# Refining a nanobody against a TerB family protein

The nanobody in this study covered a mostly helical surface of a TerB family tellurite resistance protein from Winogradskyella. The patch lay near the target's C-terminus and comprised two helical stretches and the loop between them. All structures and binding outcomes described here were computed, not measured.

Target sequence: MSEELLTRLGCLFYAIAKADNNLSFHEYFKLTEILEKHWQHIGETNIAYIKSKFNTLQENNAAAAACFNAFLEFLHQYPNLFDDEFKTLILKTANEIAYAYAKINKSELNFMARLSLEFKK

Starting nanobody: QVQLVESGGGLVQAGGSLRLSCAASGFIFAVSIDWWYRQAPGKEREWVAAILDANGFTWYADSVKGRFTISRDNAKNTVYLQMNSLKPEDTAVYYCNVVNIDDDGETSDYWGQGTQVTVSA

Predicted complex (target, then binder):
């Protein structure tokens, strides 16, 4: 996996977790559990890279919409990196993040809907 | 123009069940999220459950998890809320809400007029 793909995945997962402005405490630990559950096949180094990018975005209080759009830009530029199995894994991961990090709200689910729409294009 | 018609409300004893329906008519462009909200007298409207039509992902408020089930019949363009093990605290006007998201990520938000659910002790 390229460092740029890992960075853009970090952007996506941060946007889902941040979707309203109450992203708080324990975020790194919860992301770790979700990635280790579903992403073990990419290896510990790649998982650590995604987590590092997520944490940097949180430390900088990055805007969720900008981070979501950064993932979409990468998806549009390199659509062949995202086969159906990978898209399914990404959607499953995003859904678990939505449940784990923030109270479910329209902003989070609008990102989930937008992501699903973009993956069907 | 999307129009939403709720049905299935009524009076039921605690421990009982009801099934709410929300039938949608009109065009939904790209993807939608179907929500159930409720509002008890003197309280703010709160979300109850949601379903994403694109992939069938579902979300539930903690207060209803395990008792309520949201589902969708895409052929009928209808969303359902199966409410089991009802409690007096579930007494509210229940509202269907559809958030439509177009190809540009722009949202349109449609509400039904609501259906009353009353759970007697």

Residues are numbered sequentially along each chain, not by an antibody scheme. Each round was built on and compared with the current lead, the best design up to that point.

## Round 1: Position 54

The first mutation was A to S at position 54, in the nanobody's CDR2, where the alanine's backbone made a hydrogen bond to target K120.

The change was predicted to be harmless but offered no gain, so the starting design remained the current lead. S54 bonded to target S116 instead of K120, while binder N55 lost its own bond to S116. The rearranged bonds may have roughly balanced out.

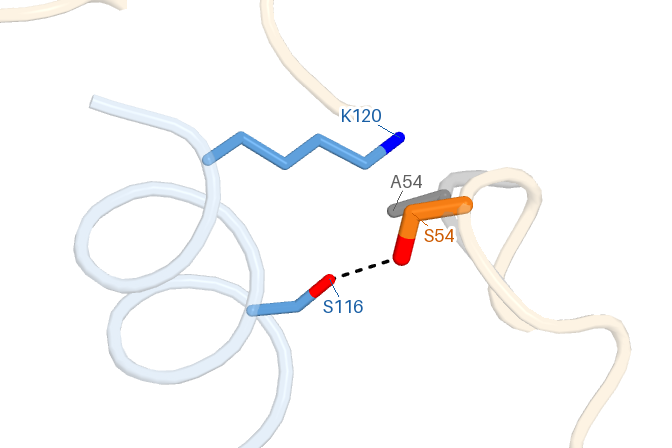
A to S at position 54, with the old side chain in gray, the new one in orange, and target S116 and K120 in blue. These views use one predicted model apiece and draw its polar contacts as dashes; only those that persist from model to model count as bonds in the text.

## Round 2: Position 52

Next came L to V at position 52, shortening a CDR2 side chain that rested against target A113.

This was predicted to be very harmful, and leucine stayed. No reliable bound arrangement emerged, so there were no new contacts to inspect. Valine is shorter and branches closer to the backbone, and it may have been unable to reach the small alanine on the target helix.

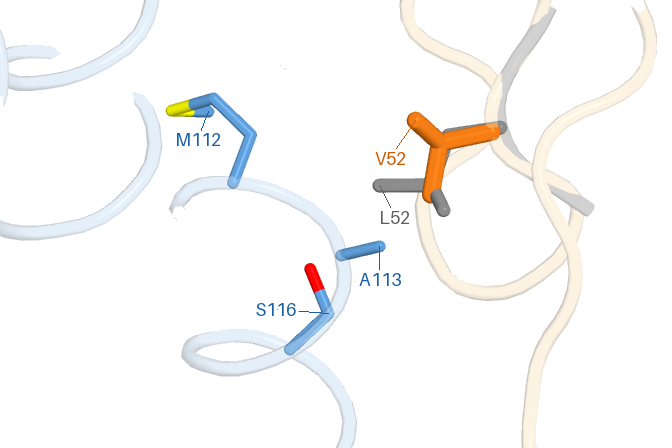
L to V at position 52, with target M112, A113 and S116.

## Round 3: Positions 59 and 101

This round combined W to Q at position 59 in CDR2 with I to G at position 101 in CDR3. The tryptophan hydrogen-bonded to target N95 and lay against N95, Y99, I104 and L109. The isoleucine contacted target N110.

The pair was predicted to be severely harmful and was dropped. The complex could not be modelled with confidence. Both mutations removed nonpolar bulk, a plausible cause, although their effects could not be separated.

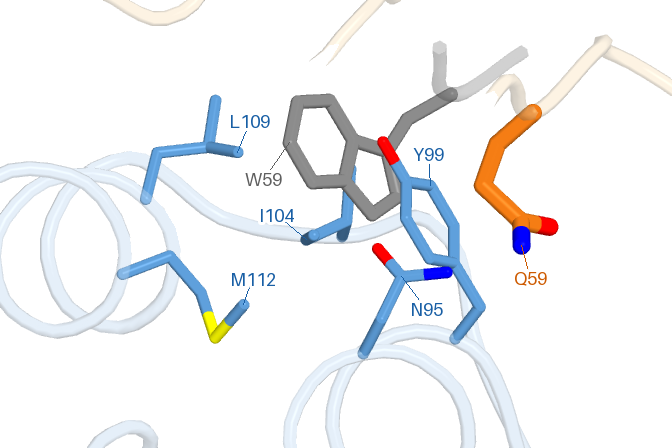
W to Q at position 59, with target N95, Y99, I104, L109 and M112.

## Round 4: Positions 35 and 57

Two aromatic residues changed together: W to N at position 35 in CDR1, and F to Y at position 57 in CDR2. W35 had covered target N105, K106 and L109, while F57 met target L91, N95 and M112.

Predicted to be strongly harmful, the combination was set aside. The nanobody had no dependable placement. Losing the broad indole ring could have left a gap, or tyrosine's hydroxyl could have fitted poorly, but neither mutation was tested alone.

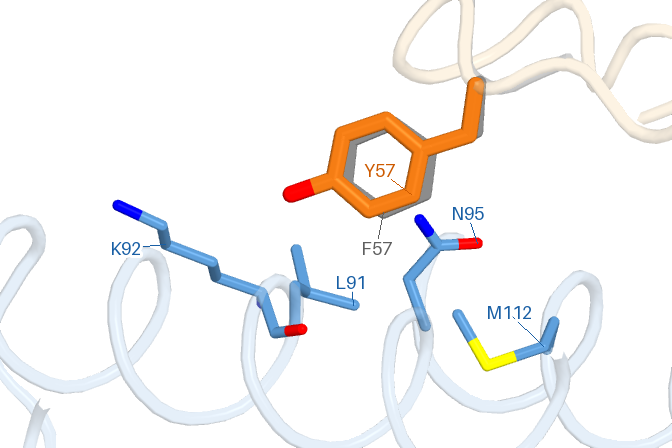
F to Y at position 57, with target L91, K92, N95 and M112.

## Round 5: Position 57

A single mutation, F to M at position 57, replaced the ring that lay against target L91, N95 and M112.

It was predicted to be harmful, and the current lead kept phenylalanine. Methionine still met target N95 and M112 but no longer reached L91. A flat, rigid ring probably spanned this patch better than a narrow, flexible chain.

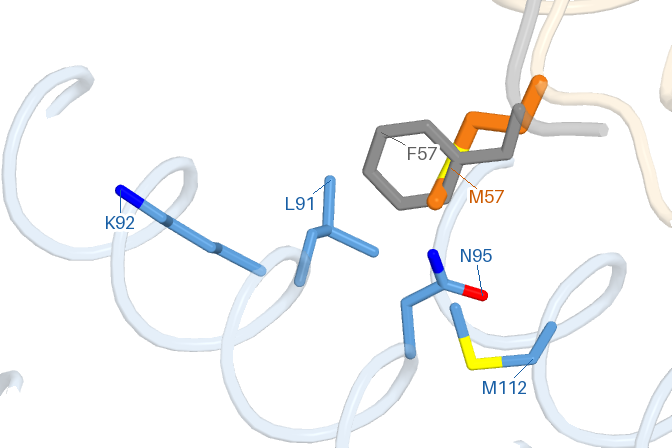
F to M at position 57, with target L91, K92, N95 and M112.

## Round 6: Position 105

In the nanobody's CDR3, G to L at position 105 added a side chain where glycine only grazed target R114.

The mutation was predicted to be highly harmful and was discarded. No trustworthy complex resulted, and the faint original contact did not explain the loss. Glycine allows backbone angles that other residues resist, so the loop's shape may have depended on it.

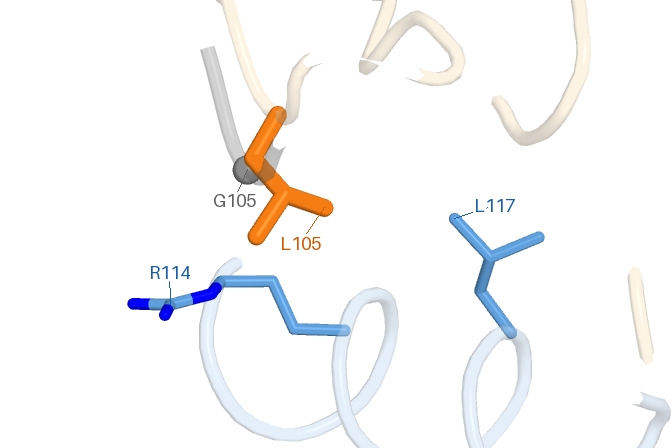
G to L at position 105, with target R114 and L117.

## Round 7: Positions 52 and 54

CDR2 received L to Y at position 52 and A to D at position 54. The leucine had contacted target A113, and the alanine's backbone had bonded to target K120.

Together they were predicted to be very harmful, and neither was kept. The binding geometry was left uncertain. Tyrosine may have crowded the helix, or aspartate may have brought a charge into a poorly hydrated spot.

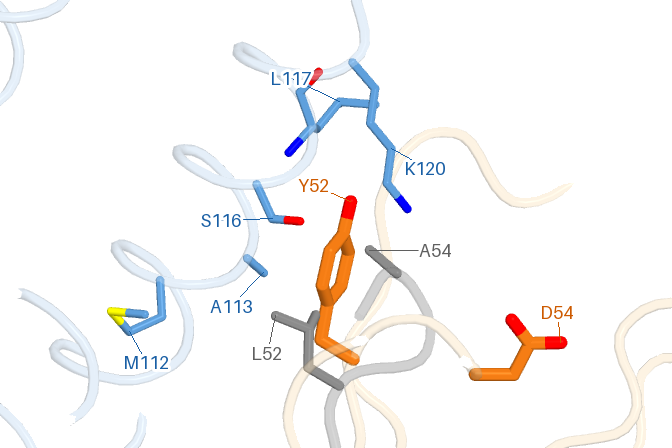
L to Y at position 52 and A to D at position 54, with target M112, A113, S116, L117 and K120.

## Round 8: Position 104

The mutation D to S at position 104 removed a negative charge from CDR3, where the aspartate brushed target R114.

It was predicted to be harmless, with no advantage, and the current lead stood. Serine made no consistent contact with the target. Despite the opposite charges, the aspartate's approach to R114 apparently contributed little.

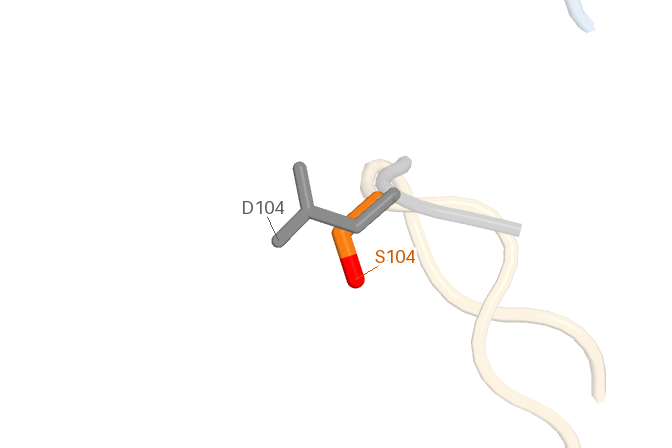
D to S at position 104, with no target residue near enough to be drawn.

## Round 9: Position 101

With I to L at position 101, the CDR3 residue touching target N110 was exchanged for its isomer.

This swap was also predicted to be harmless without helping, so isoleucine stayed. Leucine lay against target A113 and R114 instead of N110, seemingly trading one contact area for another of similar worth.

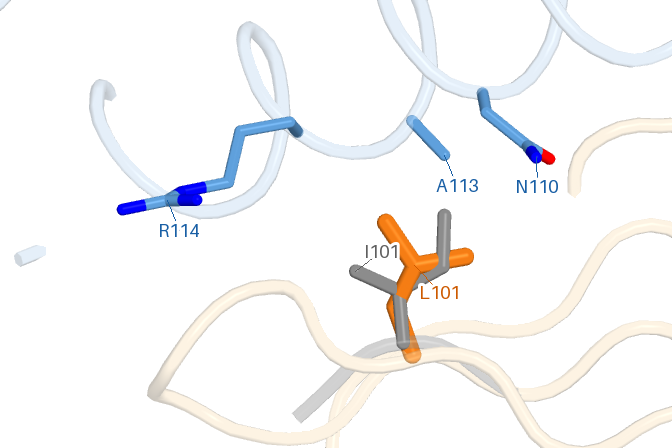
I to L at position 101, with target N110, A113 and R114.

## Round 10: Position 97

The next mutation was N to K at position 97, in CDR3. The asparagine had formed a hydrogen bond with target K106.

Lysine was predicted to be severely harmful and was rejected. It made only a glancing contact with K106, and binder Y37 and V99 lost their packing against that residue too. Repulsion between the two lysines, perhaps with crowding, probably disrupted the pocket around K106.

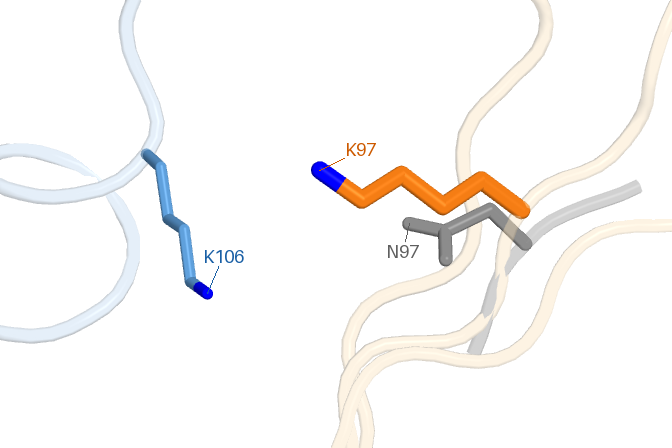
N to K at position 97, with target K106.

## Round 11: Position 55

In CDR2, N to T at position 55 replaced a residue that hydrogen-bonded to target S116.

The mutation was predicted to be helpful, and this variant became the current lead. Threonine scarcely touched S116, but binder L52 gained contact with target M112, and binder I101 with target A113. The nanobody may have settled more closely against the helix, gaining packing that outweighed the lost bond.

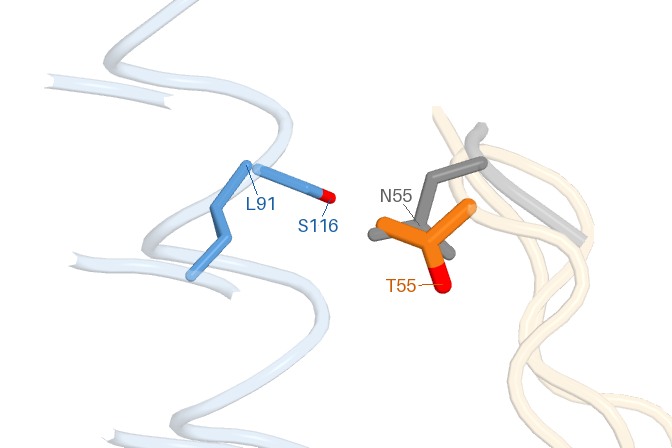
N to T at position 55, with target L91 and S116.

## Round 12: Position 50

On the lead carrying T55, A to M at position 50 enlarged a CDR2 residue that lightly touched target L109.

Methionine was predicted to be strongly harmful, so alanine remained. The nanobody could not be placed reliably. Binder W35 and W59 already lay against L109, and there was probably no room for another long side chain.

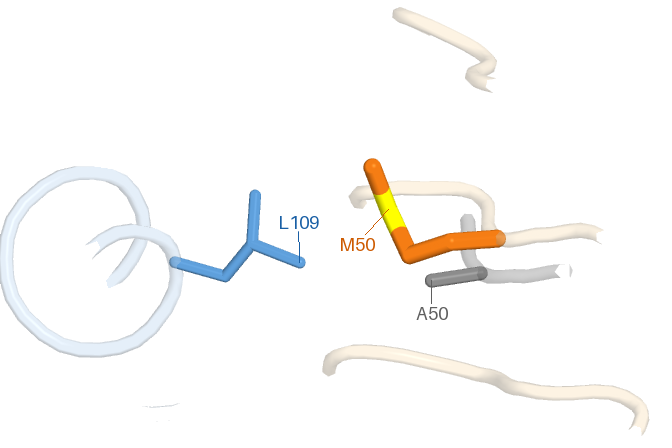
A to M at position 50, with target L109.

## Round 13: Position 101

This round tried I to M at position 101. In the current lead, the isoleucine contacted target N110 and A113.

Predicted to be helpful, the mutation joined T55 in the current lead. Methionine kept both contacts and added target R114 and L117, although binder A30 lost its contact with L117. The longer, unbranched chain seemed able to follow more of the helix than isoleucine, or than leucine had in the starting design.

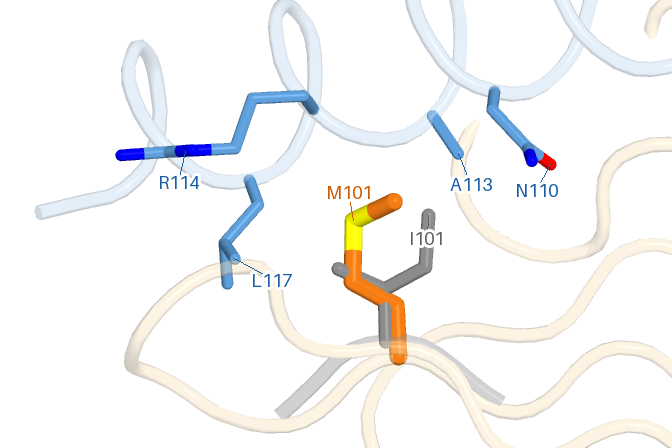
I to M at position 101, with target N110, A113, R114 and L117.

## Round 14: Positions 33 and 54

Here I to V at position 33 in CDR1 was paired with A to S at position 54 in CDR2. By this stage, I33 lay against target L109, N110 and A113, while A54 only skimmed target S116 and K120.

The pair was predicted to be helpful, and both mutations entered the current lead. V33 retained only the L109 contact, and S54 hydrogen-bonded to target S116. Unlike in round 1, serine had no N55 bond to displace, which may have made its own bond a net gain. The smaller valine might also have eased the fit, so neither could take sole credit.

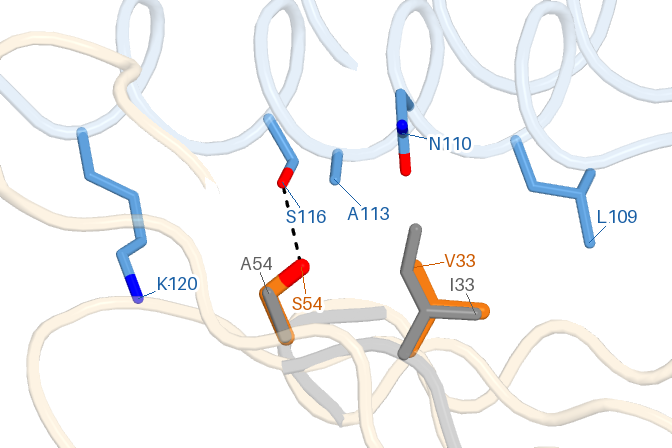
I to V at position 33 and A to S at position 54, with target L109, N110, A113, S116 and K120.

## Round 15: Position 104

The mutation D to K at position 104 reversed the charge of the CDR3 residue that brushed target R114.

The reversal was predicted to be harmless but brought no benefit, leaving the current lead unchanged. Lysine likewise made only faint contact with R114. Together with round 8, this suggested that charge mattered little here.

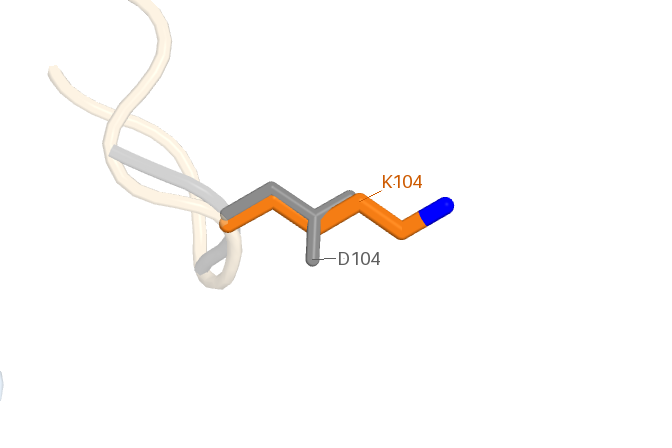
D to K at position 104, with no target residue close enough to be shown.

## The resulting design

The best design came from round 14 and carried four mutations: I to V at position 33, A to S at position 54, N to T at position 55 and I to M at position 101. It was predicted to be far better than the start, and its interface was modelled with confidence.

Final nanobody: QVQLVESGGGLVQAGGSLRLSCAASGFIFAVSVDWWYRQAPGKEREWVAAILDSTGFTWYADSVKGRFTISRDNAKNTVYLQMNSLKPEDTAVYYCNVVNMDDDGETSDYWGQGTQVTVSA

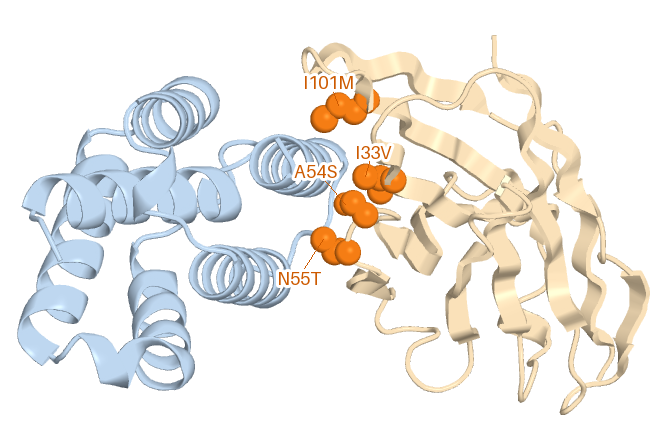
The whole final complex, with the target in pale blue, the nanobody in pale orange and the side chains that differ from the start as orange spheres.

## What this target wants from a binder

The predictions favored an aromatic core. Binder W35 and W59 covered the target's connecting loop and L109, with W59 also bonding to target N95, while binder F57 spanned target L91, N95 and M112. Of these three, only F57 was tested alone. Target K106 was best served by a pocket in which binder Y37 and V99 supplied packing, N97 a hydrogen bond and D109 a salt bridge.

Along the target helix from L109 to L117, the predictions preferred well-sized nonpolar side chains on the binder: leucine at 52 and a long, flexible methionine at 101. They also favored threonine at 55 and, with it in place, valine at 33 paired with a serine at 54 that bonded to target S116.

On the binder, the predictions argued against bulk at positions 50 and 105, a shorter side chain at 52, loss of the ring at 57 and a positive charge at 97. A faint contact did not mean that a position was free to change: binder position 104 accepted both serine and lysine, whereas enlarging A50 or G105 was predicted to be very harmful.